# Reading a minibinder's interface with HypA

The target is HypA from *Reinekea*, a protein that helps deliver nickel to [NiFe] hydrogenase.

Target sequence: MHELSLCQALVTLVRERVGPRPITQLRRITVAIGSLAGVDADAFAFAFGAIRDQALHTACQLELVSVAAMAVCDNCGRRGAIVYASAGCVRCGHWPLVLEPGGDDIYLSDLQFIDSGCDINSIQ

Starting binder, 64 residues: GLELERRRYQIIFPFKSDEEAKRKVEFLEREYEEVEIFFLIKTLKSGEKVIILIVRIYEYVPIN

The site consists mostly of target loops, including L36 to V39, I82 to S86, W95 to L99, and D104. The binder lays its second strand along this surface, with its first and third strands and first helix nearby. All structures and effects on binding here come from computation, not measurement.

## 1. I54V and R56Q

What happens when two side chains on the binder's third strand are shortened by I54V and R56Q?

Predicted affinity decreases sharply. In the starting design, I54 rests against target L36 and R56 hydrogen-bonds to the backbone of target S35. The variant cannot be placed reliably on the target, so its contacts offer no explanation and neither swap can be singled out. The start remains the current lead.

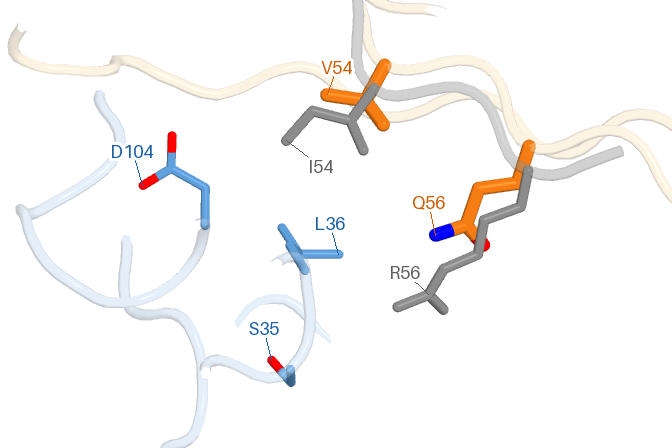
I54V and R56Q, overlaid on the starting pose near target S35, L36 and D104, with old side chains gray, new ones orange and target residues blue. In every panel, a dashed line is a polar contact in that particular model; the description keeps to bonds found in a majority of the models.

## 2. F39P

How does the binder's second strand respond to F39P?

Predicted affinity increases, and this design becomes the current lead. F39 lay against target W95 and P96, whereas proline touches target W95 and S86. Its compact ring may fit better between these loops or restrain the backbone usefully, though the contacts alone do not settle why.

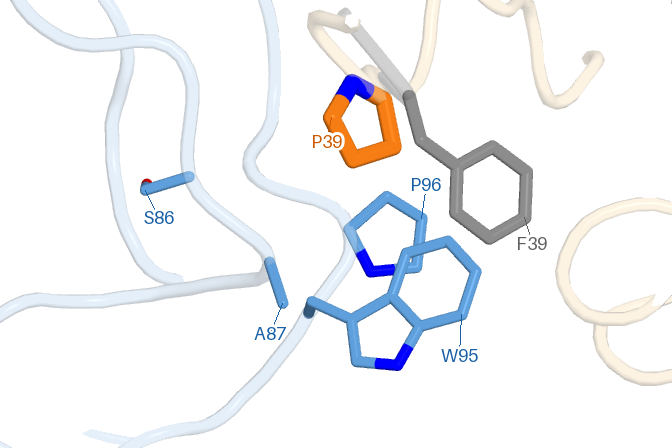
F39P beside target S86, A87, W95 and P96.

## 3. D18K

What does reversing a charge on the binder's first helix, with D18K, do?

It increases predicted affinity. Aspartate only grazed target W95 and P96, while lysine hydrogen-bonds to the backbone of the former and lies against the latter. Its longer reach probably helps, offering both a nonpolar stem and a hydrogen-bond donor. D18K joins F39P in the current lead.

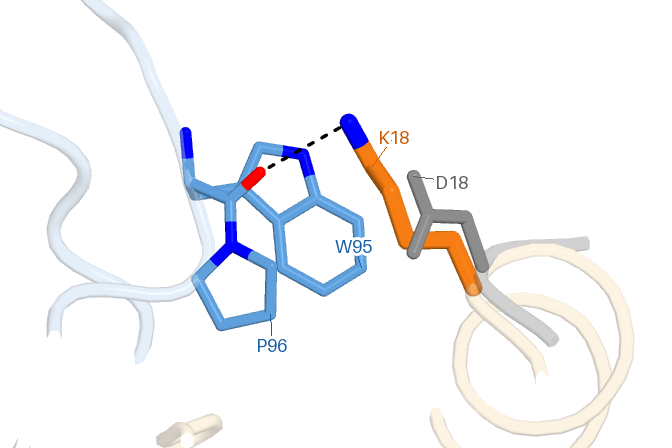
D18K beside target W95 and P96.

## 4. I37R and I41V

What follows from pairing I37R with I41V on the second strand?

A large decrease in predicted affinity follows, and both swaps are dropped. I37 made backbone hydrogen bonds with target S86, but arginine merely brushes target A85, and binder P39 shifts from target S86 to A87. V41 keeps the contacts of isoleucine along target P96 to L99. That casts suspicion on the long, charged arginine, although this design does not isolate it.

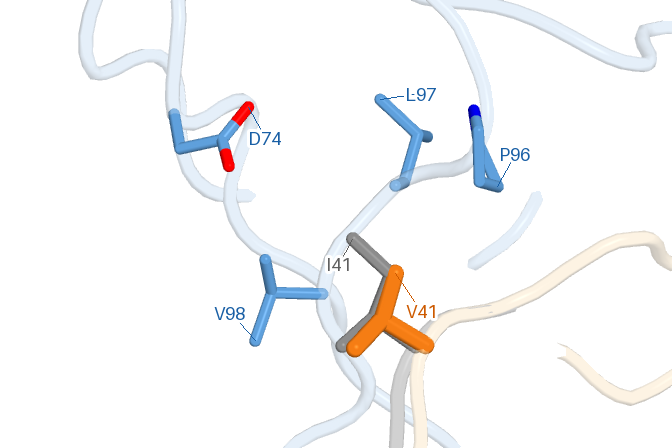
I41V beside target D74, P96, L97 and V98.

## 5. L40N and K42R

How does the design fare with L40N and K42R, on the same strand?

Predicted affinity decreases steeply, so the current lead stands. L40 nestled among target I82, L97 and L99; asparagine reaches only L99, and binder I41 loses its backbone bond to that residue. R42 preserves the salt bridge to target D104. A polar group in a hydrophobic patch seems the likelier cause, but the swaps are not separated.

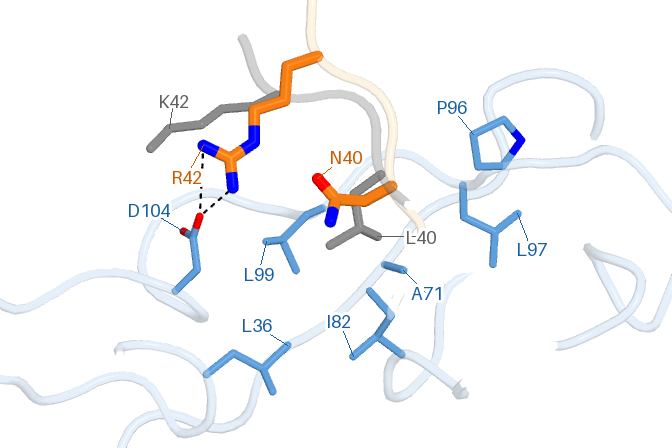
L40N and K42R near target I82, L97, L99 and D104.

## 6. F38E

What if F38E puts an acid in place of a second-strand aromatic ring?

There is a large decrease in predicted affinity, and F38 stays. Its ring spans target L36, I82, Y84 and A85. Glutamate packs against only I82 and Y84 of that group, and binder Q10 and R56 lose contacts with target G38 and S35, respectively. New hydrogen bonds, including glutamate's to the target backbone at Y84 and A85, apparently cannot repay the cost of placing a charge on this largely nonpolar surface.

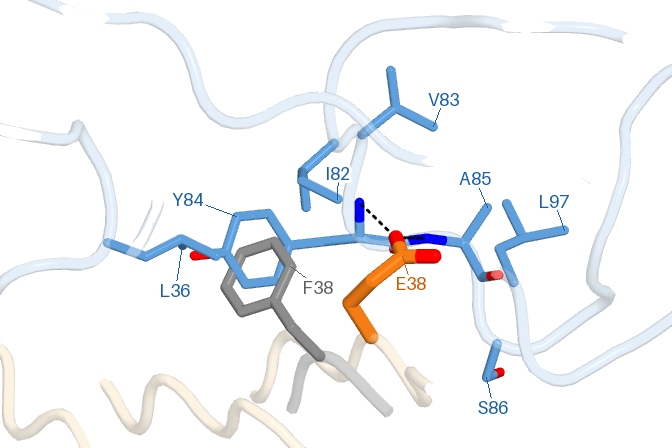
F38E among target L36, I82, Y84, A85 and S86.

## 7. V25I and R56F

What comes of combining V25I on the first helix with R56F on the third strand?

Predicted affinity increases. V25 had no consistent partner, but the larger isoleucine reaches target W95. F56 trades arginine's hydrogen bond with target S35 for packing against target L36 and G38, while binder P39 loses touch with target S86. Either added nonpolar contact could account for the gain, and both swaps enter the current lead.

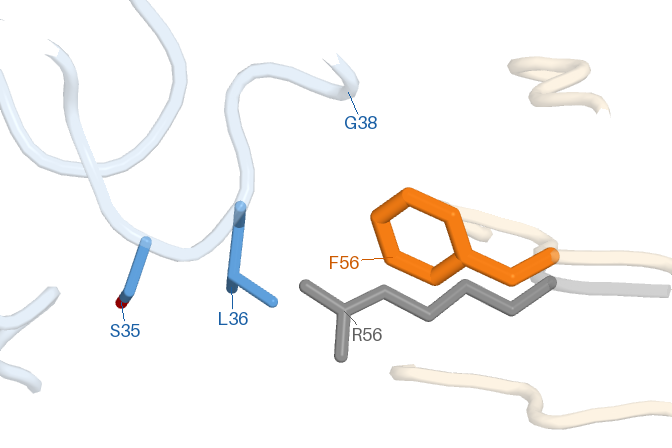
R56F beside target S35, L36 and G38.

## 8. I37Y and F38I

What is the effect of moving the second strand's aromatic ring back one position, with I37Y and F38I?

The pair decreases predicted affinity and is not kept. Position 37 only skims the target with either side chain. I38 holds target I82 and A85 but lets go of L36 and Y84, and binder I25 and F56 lose their packing too. The missing ring at 38 is a plausible cause, though tyrosine may contribute.

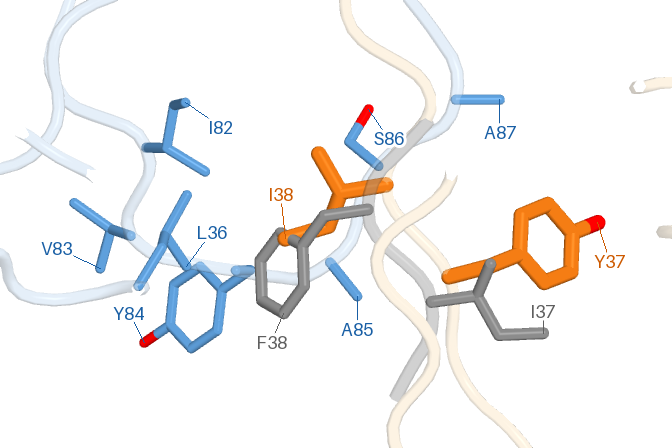
I37Y and F38I near target L36, I82, Y84, A85 and S86.

## 9. I37N

What does the small, polar swap I37N do by itself?

Predicted affinity stays about the same, and I37 is retained. In the current lead, isoleucine only grazes target A85 and S86. Asparagine brings backbone hydrogen bonds with target S86, while binder I25 loses contact with target W95. These changes may cancel, or the bonds may simply be worth little.

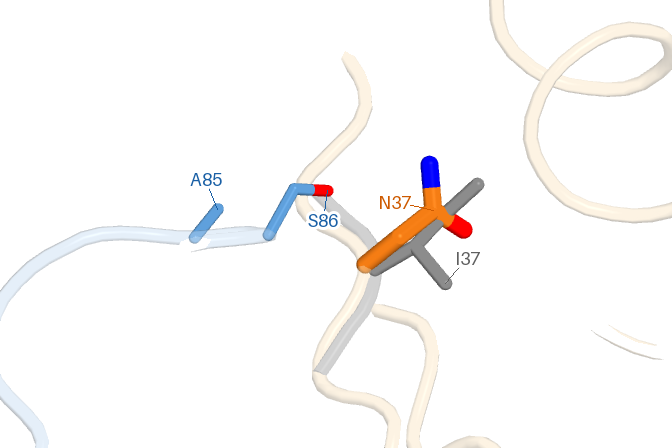
I37N beside target A85 and S86.

## 10. F38Y

How does adding a hydroxyl through F38Y affect the design?

It leaves predicted affinity essentially unchanged. Tyrosine covers target L36, I82, Y84 and A85 just as phenylalanine does, suggesting that the ring does the work and the hydroxyl is merely tolerated. The current lead keeps F38.

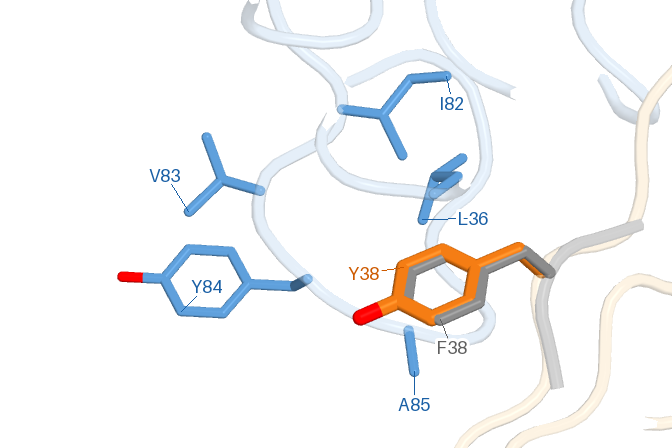
F38Y among target L36, I82, Y84 and A85.

## 11. F38L

What happens when F38L makes this side chain aliphatic?

Predicted affinity decreases, and the swap is set aside. Leucine retains target L36 and I82 but misses Y84 and A85, and binder F56 comes away from target L36 and G38. Hydrophobicity alone seems insufficient: a broad, flat ring may be needed to bridge both target loops fully.

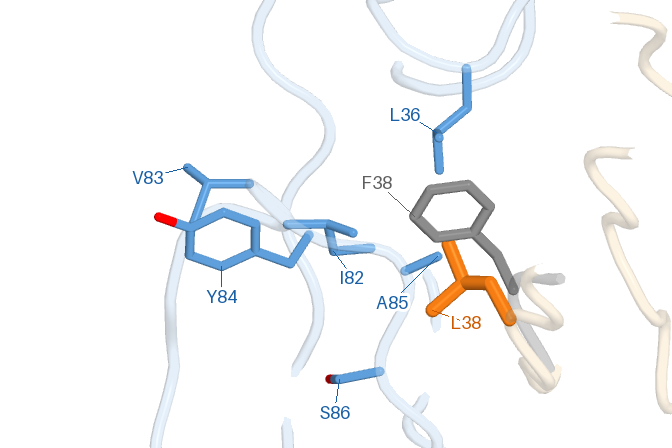
F38L among target L36, I82, Y84 and A85.

## 12. F38M and L40V

Where do the second-strand swaps F38M and L40V leave the design?

Its predicted affinity decreases, so neither is carried forward. Methionine reaches target L36, I82 and Y84 but loses A85. The shorter valine keeps target L99 while giving up I82 and L97. Both positions stay nonpolar yet cover less of the target, and either could explain the result.

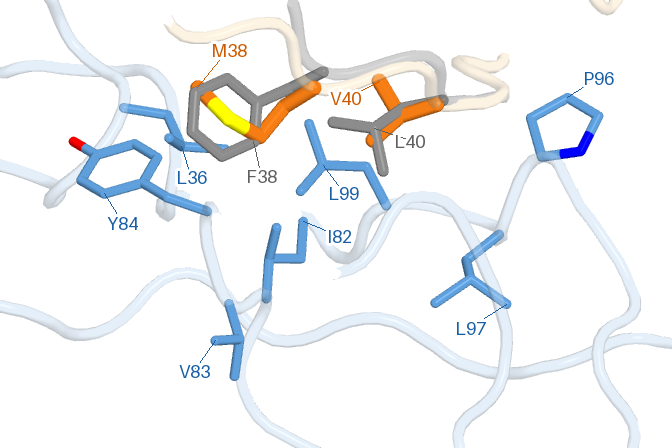
F38M and L40V near target L36, I82, Y84, L97 and L99.

## 13. L40Y

What does a larger side chain, introduced by L40Y, do here?

It decreases predicted affinity greatly, and L40 remains. Tyrosine keeps target I82 and L99 and adds packing and a hydrogen bond with target D104, but loses target L97. Binder E36 and F38 also part from target A85. The ring is probably too bulky for the space leucine fills, disturbing the neighboring stretch of strand.

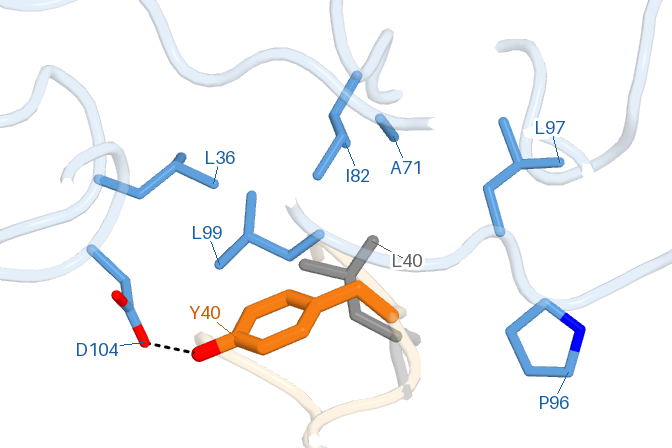
L40Y near target I82, L97, L99 and D104.

## 14. F38I

How does F38I behave without an accompanying swap?

Predicted affinity decreases, leaving the current lead in place. Of the ring's target partners, isoleucine keeps only I82; binder E36 also loses target A85, and binder F56 loses target G38. A short, branched side chain apparently cannot span this patch, which could be enough to explain design 8.

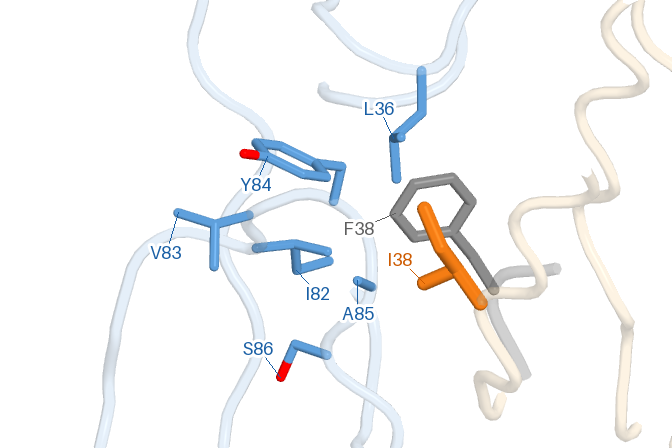
F38I among target L36, I82, Y84 and A85.

## 15. I41V

What is the result of I41V alone?

Predicted affinity holds roughly steady, and the swap is not adopted. Like isoleucine, valine sits against target P96 and V98 and pairs its backbone with those of target L97 and L99. The lost methyl group seems dispensable, which strengthens the case against I37R in design 4, although that design came from an earlier lead.

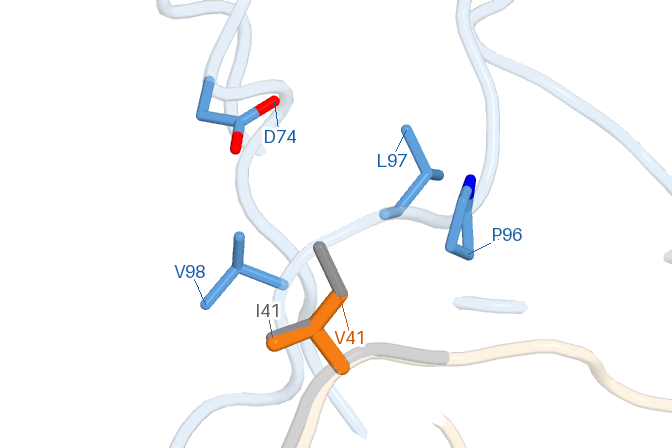
I41V beside target D74, P96, L97 and V98.

## 16. I41W

What if I41W enlarges the same side chain?

There is no appreciable change in predicted affinity, so I41 stays. Tryptophan preserves the packing against target P96 and V98 and the backbone bonds to target L97 and L99. This position probably contributes largely through its backbone, leaving room for hydrophobic side chains of quite different sizes.

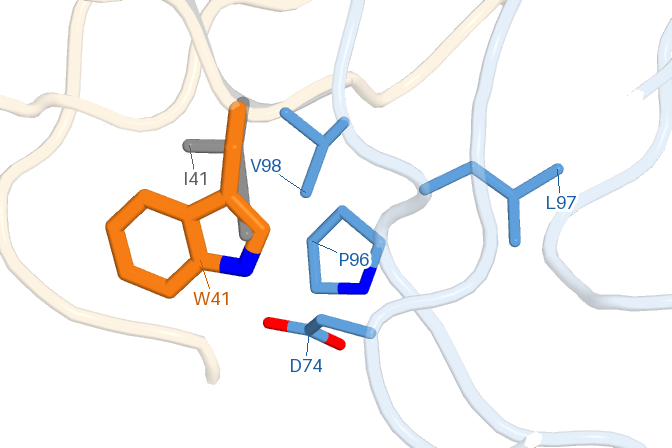
I41W beside target D74, P96, L97 and V98.

## What this target wants from a binder

The best overall is design 7, which carries D18K, V25I, F39P and R56F. Its predicted affinity is far higher than that of the start, and its interface is modelled with confidence.

Final binder sequence: GLELERRRYQIIFPFKSKEEAKRKIEFLEREYEEVEIFPLIKTLKSGEKVIILIVFIYEYVPIN

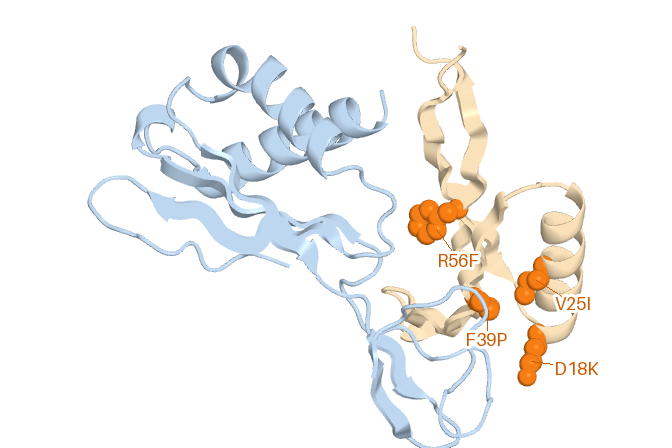
The whole final complex, with the target pale blue, the binder pale orange and side chains that differ from the start as orange spheres.

The predictions favor an interface built on the binder's second strand. Position 38 does best with phenylalanine or tyrosine spanning target L36, I82, Y84 and A85, and position 40 with leucine against target I82, L97 and L99. Position 41 pairs with the target backbone and accepts valine, isoleucine or tryptophan, while K42 supplies a salt bridge to target D104.

Around this core, the predictions favor binder P39 and K18 next to target W95. They also favor I25 and F56, assessed only together, against target W95 and the L36 loop, respectively.

They disfavor acidic or aliphatic residues at binder position 38 and tyrosine at 40. On the evidence of paired swaps, they also argue against arginine at 37, asparagine or valine at 40, and I54V with R56Q. At positions 38 and 40, avoid trading well-fitted nonpolar packing for an extra hydrogen bond.